# Substitutions in a minibinder against a bacterial DUF4242 protein

A surface that mixes acidic side chains with aromatic and aliphatic ones poses two problems at once: a binder must cover the nonpolar groups while leaving nearby carboxylates either solvated or paired. The site considered here, formed by helices and loops of a bacterial DUF4242 domain-containing protein, is such a surface.

Target sequence: MPHFIAIHKFHNDAARKTYCSDNGEPISQKEWAEFANTTKENVKCRQEFVGDDIAFCHWEADSKEAVLGWIEELGVNEFISTELHEQWRFSSFYKQSDELRAYKEFD

Starting 76-residue minibinder: GNPYVEFLSKKFGVKEKLADDLLKIHREIMGYNPVAEFQTADAYLKEFAAQGYDMGDMEKIKELFRKRVEEKKAAQ

The predicted pose of the binder on its target:
């Protein structure tokens, strides 16, 4: 599946506080990944990064529309915007995969 | 469909109506936050299952859940 980077910004300070605060029970990264990896066959959130100014996520999905539709279903668009960018190279040094590093040919 | 409801229903073997009701109970008490609603429902359903409650007893599970969320709210 293609790879995407989603860049998120908070709509306002109240949205940032709601999105970033622990308003629920603690959940481990493993338990959250259980949800993220089993919910949709054609859309997977692989990594999540949240900072004070922006958040961004690495997605694998069939299309840009599939990612955006899933983000809408999750109900988080009330708090964040999404700018989505397709990526043709994915290299995870945590995975240490034997897959070849991707390259692009230019005219 | 609601992806949180679908996931909770499959994970715990409960009806989607129960899962949906739990998310709404949390929203009523704590305010709208779909991720917090999901995290709380997941955590408490794990506890209820581990304690041997009948997960098919929707009214009992809702009662237990409401009580736990009310206790959480009061402790803030």

All structures and binding changes described here are computed predictions, not laboratory measurements. Each mutant is made from, and compared with, the best design so far, called the template.

## 1. Pro3 to Ala and Gln39 to Gly

The mutant carries Pro3 to Ala and Gln39 to Gly; predicted binding is greatly diminished. In the template, Pro3 rests against target Trp70 and Glu73, while binder Gln39 meets target Ile27 and hydrogen-bonds to the Glu25 backbone. The mutant cannot be placed reliably. Glycine may destabilize helix 3 besides removing contacts, but either substitution could be responsible.

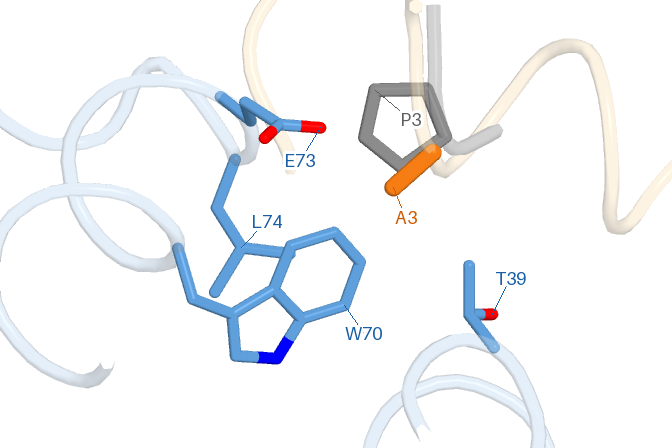
Pro3 to Ala near target Trp70 and Glu73, with the old side chain gray, the new one orange and target residues blue. Each close-up shows one of several predicted models, with close polar atoms joined by dashes; the description keeps to bonds found in a majority of the models.

## 2. Phe7 to Lys and Phe38 to Tyr

Were the binder to take on Phe7 to Lys and Phe38 to Tyr, the expected result would be a large loss of binding. Binder Phe7, in helix 1, contacts target Glu34 and Phe35; binder Phe38, in helix 3, contacts target Trp32 and Phe35. No dependable complex emerges, perhaps because a charge or hydroxyl is costly to bury against these aromatic rings.

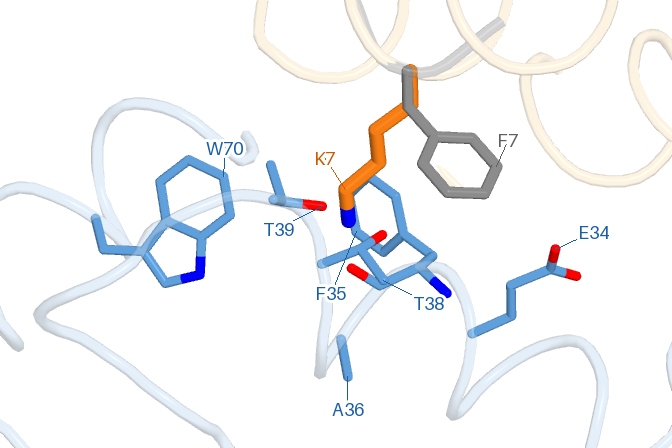
Phe7 to Lys, overlaid on the template's pose, near target Glu34 and Phe35.

## 3. Lys11 to Arg and Asn33 to His

Together, Lys11 to Arg and Asn33 to His keep predicted affinity about unchanged, and the template stays. Arginine preserves the salt bridge from helix 1 to target Glu34. In the binder's loop, histidine retains asparagine's contact with target Thr18 and adds hydrogen bonds to that residue's backbone and to target Asn23. These bonds may only repay the cost of displacing water.

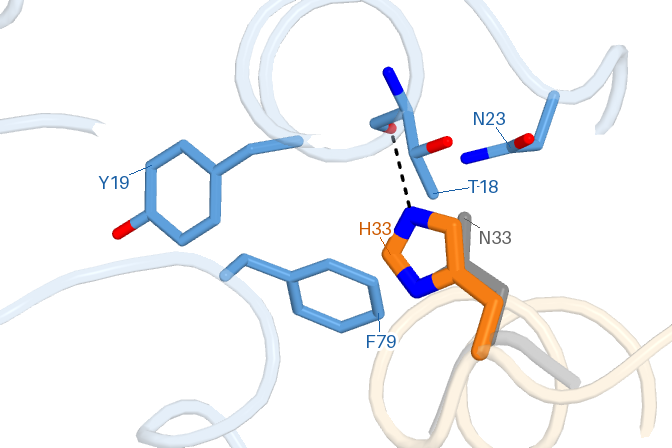
Asn33 to His near target Thr18 and Asn23.

## 4. Ala36 to Asp

If Ala36 to Asp is introduced, the target is predicted to find the binder a looser partner. Either side chain reaches target Asn23 from helix 3. Binder Tyr32 gains a hydrogen bond, but binder Lys11 and Lys72 lose their salt bridges to target Glu34 and Glu25, respectively. An added carboxylate plausibly sits poorly beside the target's acidic loop.

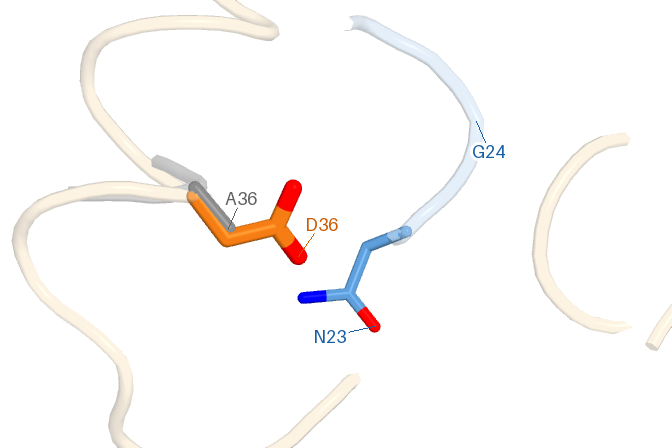
Ala36 to Asp near target Asn23 and Gly24.

## 5. Gln39 to Lys and Tyr44 to Phe

The mutant with Gln39 to Lys and Tyr44 to Phe is modelled as a severely compromised binder. Both original helix 3 residues hydrogen-bond to target Glu25, with Gln39 engaging its backbone. Phenylalanine lacks the bonding hydroxyl, and lysine brings a charge beside target Ile27, but without a trustworthy bound structure the cause remains uncertain.

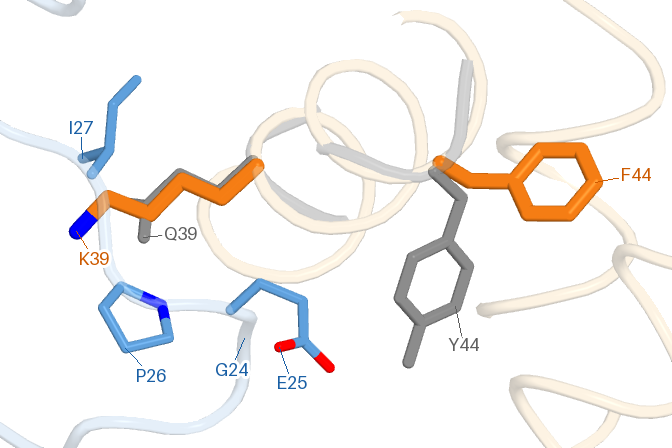
Gln39 to Lys and Tyr44 to Phe, overlaid on the template's pose, near target Glu25 and Ile27.

## 6. Met30 to Phe

The mutant carries Met30 to Phe; predicted binding is enhanced. Methionine in helix 2 only grazes target Asn23, whereas phenylalanine lies against it. Binder Tyr32 and Lys72 also gain hydrogen bonds to the backbones of target Gly75 and Gly24, respectively. The rigid ring may offer the target's loop a firmer surface than flexible methionine does. This mutant becomes the template.

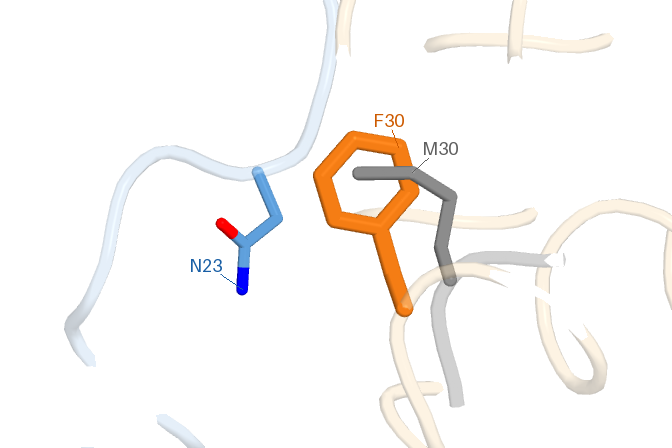
Met30 to Phe near target Asn23.

## 7. Phe30 to His and Ala36 to Tyr

Were the binder to adopt Phe30 to His and Ala36 to Tyr, the computed result would be a loss of binding. The smaller, more polar histidine loses touch with target Asn23. Tyrosine keeps alanine's contact with that residue and adds a hydrogen bond to its backbone. Either this fails to compensate, or tyrosine's bulk carries its own cost.

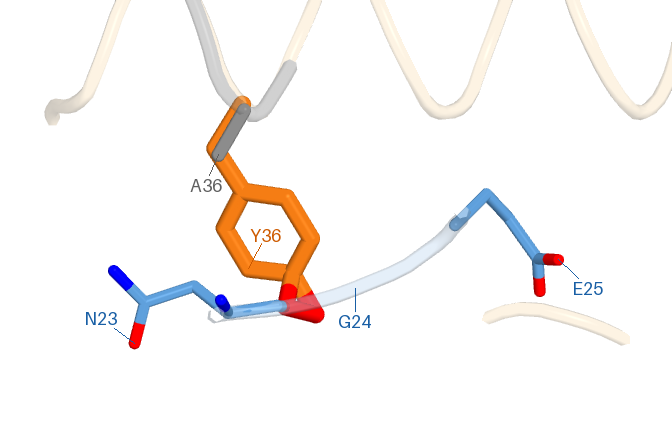
Ala36 to Tyr near target Asn23, Gly24 and Glu25.

## 8. Phe38 to Gly and Lys46 to Gln

Combining Phe38 to Gly with Lys46 to Gln sharply lowers predicted affinity. Helix 3 gives up both the ring that covers target Trp32 and Phe35 and the charge that pairs with target Glu31, and no convincing binding mode remains. Either loss, or glycine's flexibility, could explain this.

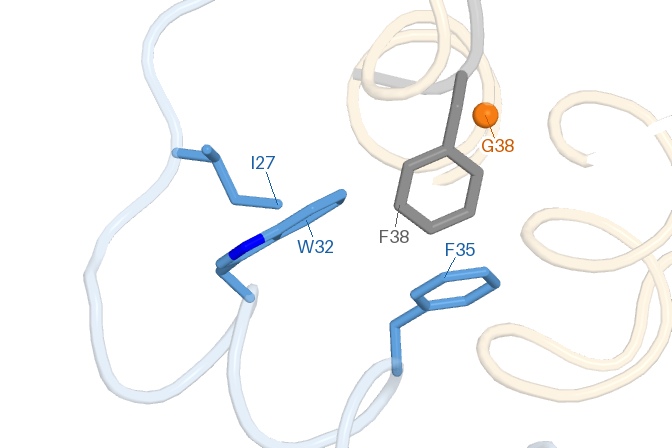
Phe38 to Gly, overlaid on the template's pose, near target Ile27, Trp32 and Phe35.

## 9. Phe7 to Tyr and Tyr44 to Leu

If Phe7 to Tyr and Tyr44 to Leu are built in, the target is expected to find the binder a tighter partner. Binder Tyr7 stays on target Phe35, though no longer on Glu34. Binder Leu44 contacts target Glu25 without the former hydrogen bond, suggesting that bond is dispensable. Binder Lys72 switches its salt bridge from target Glu25 to Asp22. Neither substitution can be credited alone, and both enter the template.

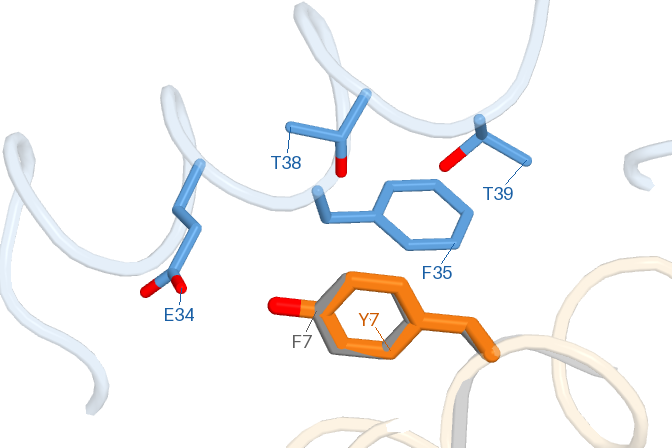
Phe7 to Tyr near target Glu34 and Phe35.

## 10. Pro34 to Gly

The Pro34 to Gly mutant behaves, in prediction, as a much poorer binder. Proline, at the start of helix 3, nestles against target Gly75 and Phe79; glycine makes no lasting contact. The ring probably supplies both nonpolar surface and a constrained backbone.

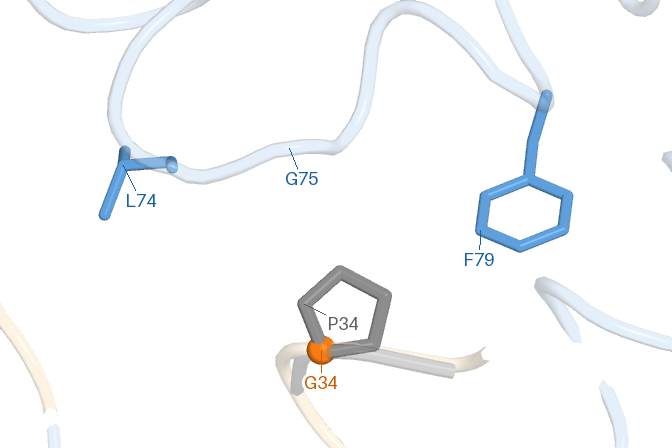
Pro34 to Gly near target Leu74, Gly75 and Phe79.

## 11. Tyr4 to Val and Thr40 to Ser

The mutant carries Tyr4 to Val and Thr40 to Ser; modelled binding is diminished. Valine in helix 1 still reaches target Phe35 but loses tyrosine's packing and backbone hydrogen bond with target Leu74. Serine in helix 3 preserves threonine's packing and backbone hydrogen bond with target Glu25. The shortened residue 4 is thus the likelier cause, and contacts gained elsewhere do not offset the loss.

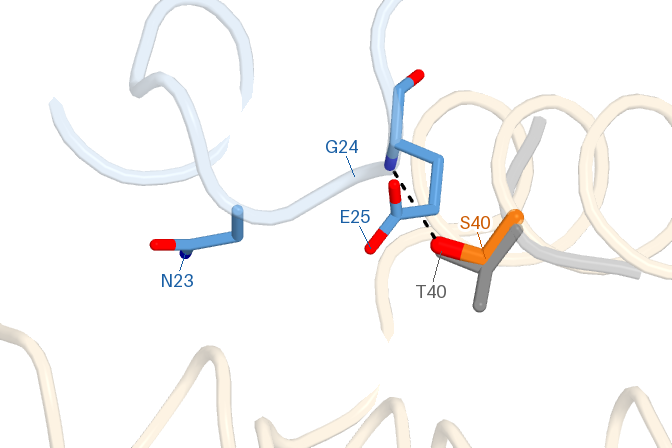
Thr40 to Ser near target Asn23, Gly24 and Glu25.

## 12. Asn33 to Thr and Gln39 to Lys

Were the binder to take on Asn33 to Thr and Gln39 to Lys, the predicted result would be a large loss of binding. Threonine loses contact with target Thr18 and merely brushes Asn23. Lysine trades glutamine's contacts with target Glu25 and Ile27 for a salt bridge to Glu31. The binder shifts, separating its Pro34 from target Gly75 and its Phe38 from target Trp32. The new charge pair may come at the expense of packing, although Lys39 is never tested alone.

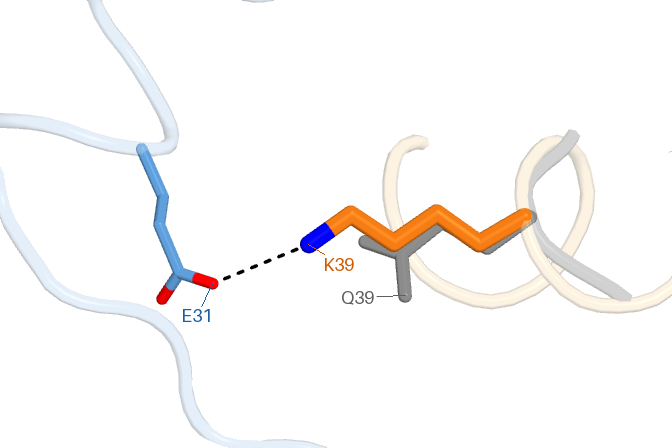
Gln39 to Lys near target Glu31, with the template overlaid on the mutant's pose.

## 13. Tyr7 to Lys and Phe30 to Gln

Together, Tyr7 to Lys and Phe30 to Gln greatly lower computed affinity. The binder loses one ring lying on target Phe35 and another that here only skims target Asn23, and its placement becomes uncertain. As in mutant 2, lysine may be a poor neighbour for target Phe35, but again a second substitution clouds the inference.

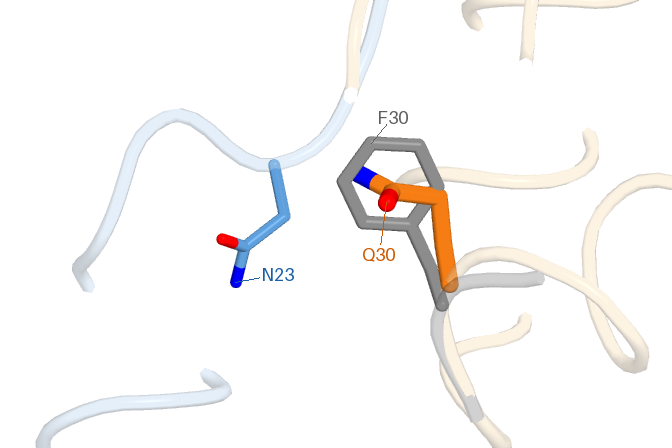
Phe30 to Gln, overlaid on the template's pose, near target Asn23.

## 14. Gln39 to Asp

If Gln39 to Asp is introduced, the target is predicted to find the binder an essentially unchanged partner. Aspartate stays against target Ile27 but drops the hydrogen bond to the Glu25 backbone, while neighbouring contacts rearrange. That bond appears unnecessary, and negative charge seems tolerable here despite the acidic site. The template keeps Gln39.

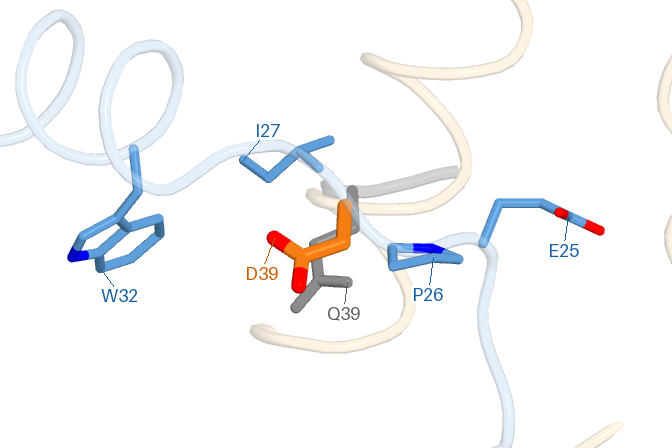
Gln39 to Asp near target Glu25, Ile27 and Trp32.

## 15. Tyr7 to Phe and Tyr32 to Ser

The mutant with Tyr7 to Phe and Tyr32 to Ser is modelled as a compromised binder. Phenylalanine contacts target Glu34 and Phe35, and binder Lys11 regains its salt bridge. In the binder's loop, however, serine scarcely reaches target Glu78 and Phe79 and loses the hydrogen bond to the Gly75 backbone. Removing Tyr32 is the more evident cost, though the reversion at position 7 may contribute.

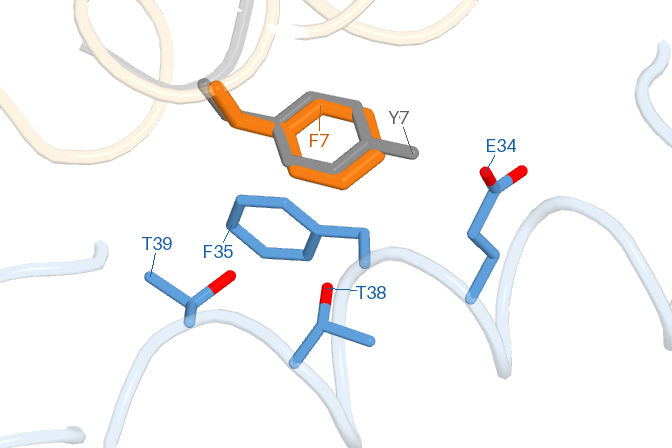
Tyr7 to Phe near target Glu34 and Phe35.

## 16. Asp42 to Tyr and Ala49 to Lys

The mutant carries Asp42 to Tyr and Ala49 to Lys; predicted binding is enhanced. Aspartate in helix 3 holds a negative charge near target Glu31, whereas tyrosine lies across target Ile27 and Glu31, plausibly replacing repulsion with packing. Position 49, further along the helix, has no persistent contact before or after, but lysine could attract the acidic site from a distance. Binder Lys11 and Arg68 gain salt bridges to target Glu34 and Glu25, respectively. Both substitutions enter the template.

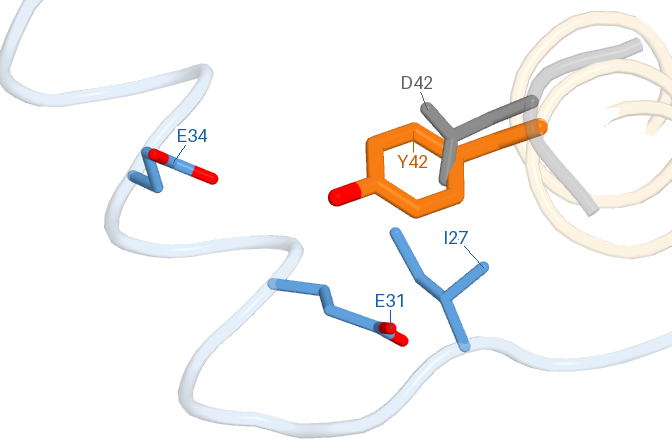
Asp42 to Tyr near target Ile27, Glu31 and Glu34.

## 17. Phe30 to Ser and Phe38 to Met

Were the binder to adopt Phe30 to Ser and Phe38 to Met, the expected result would be a loss of binding. Serine makes only glancing contact with target Asn23. Methionine still meets target Trp32 and Phe35, though perhaps less snugly than a flat ring. Either substitution could account for the decline.

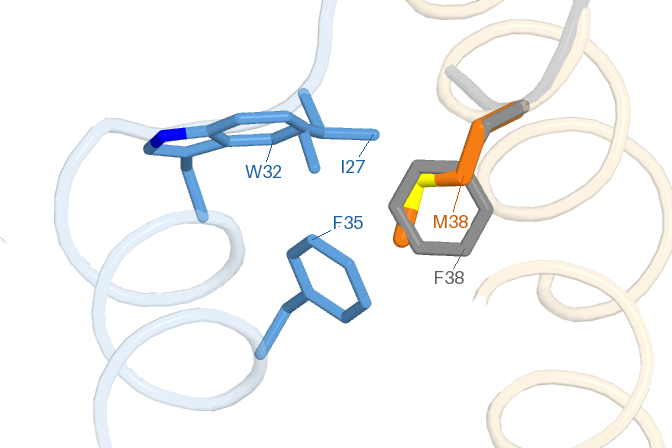
Phe38 to Met near target Ile27, Trp32 and Phe35.

## The final design and the target's preferences

Mutant 16 is the best design, with far better predicted binding than the start. It carries Phe7 to Tyr, Met30 to Phe, Asp42 to Tyr, Tyr44 to Leu and Ala49 to Lys.

Final sequence: GNPYVEYLSKKFGVKEKLADDLLKIHREIFGYNPVAEFQTAYALLKEFKAQGYDMGDMEKIKELFRKRVEEKKAAQ

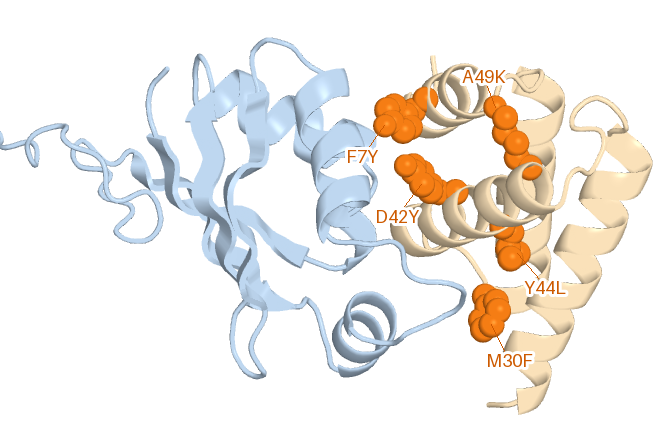
The final complex, with the target pale blue, the binder pale orange and side chains that differ from the start as orange spheres.

The predictions favor a binder that covers this site with rings. Single substitutions support Phe30 against target Asn23 and Pro34 against target Gly75. Paired substitutions suggest, less directly, aromatic residues at binder positions 4, 7 and 38 around target Phe35, Tyr32 against target Glu78 and Phe79, and Tyr42 across target Ile27 and Glu31.

Around this packing, the favored design pairs binder Lys11, Lys46, Arg68 and Lys72 with target Glu34, Glu31, Glu25 and Asp22, respectively. A small hydroxyl-bearing residue at binder position 40 bonds to the target backbone, and leucine suffices at 44.

The predictions disfavor aspartate at binder position 36 and glycine at 34. Judging from double mutants, they also argue against lysine at 7 or 39, glycine at 38 or 39, and polar residues at 30. An extra hydrogen bond or salt bridge does not guarantee better predicted binding, particularly when packing is lost alongside it.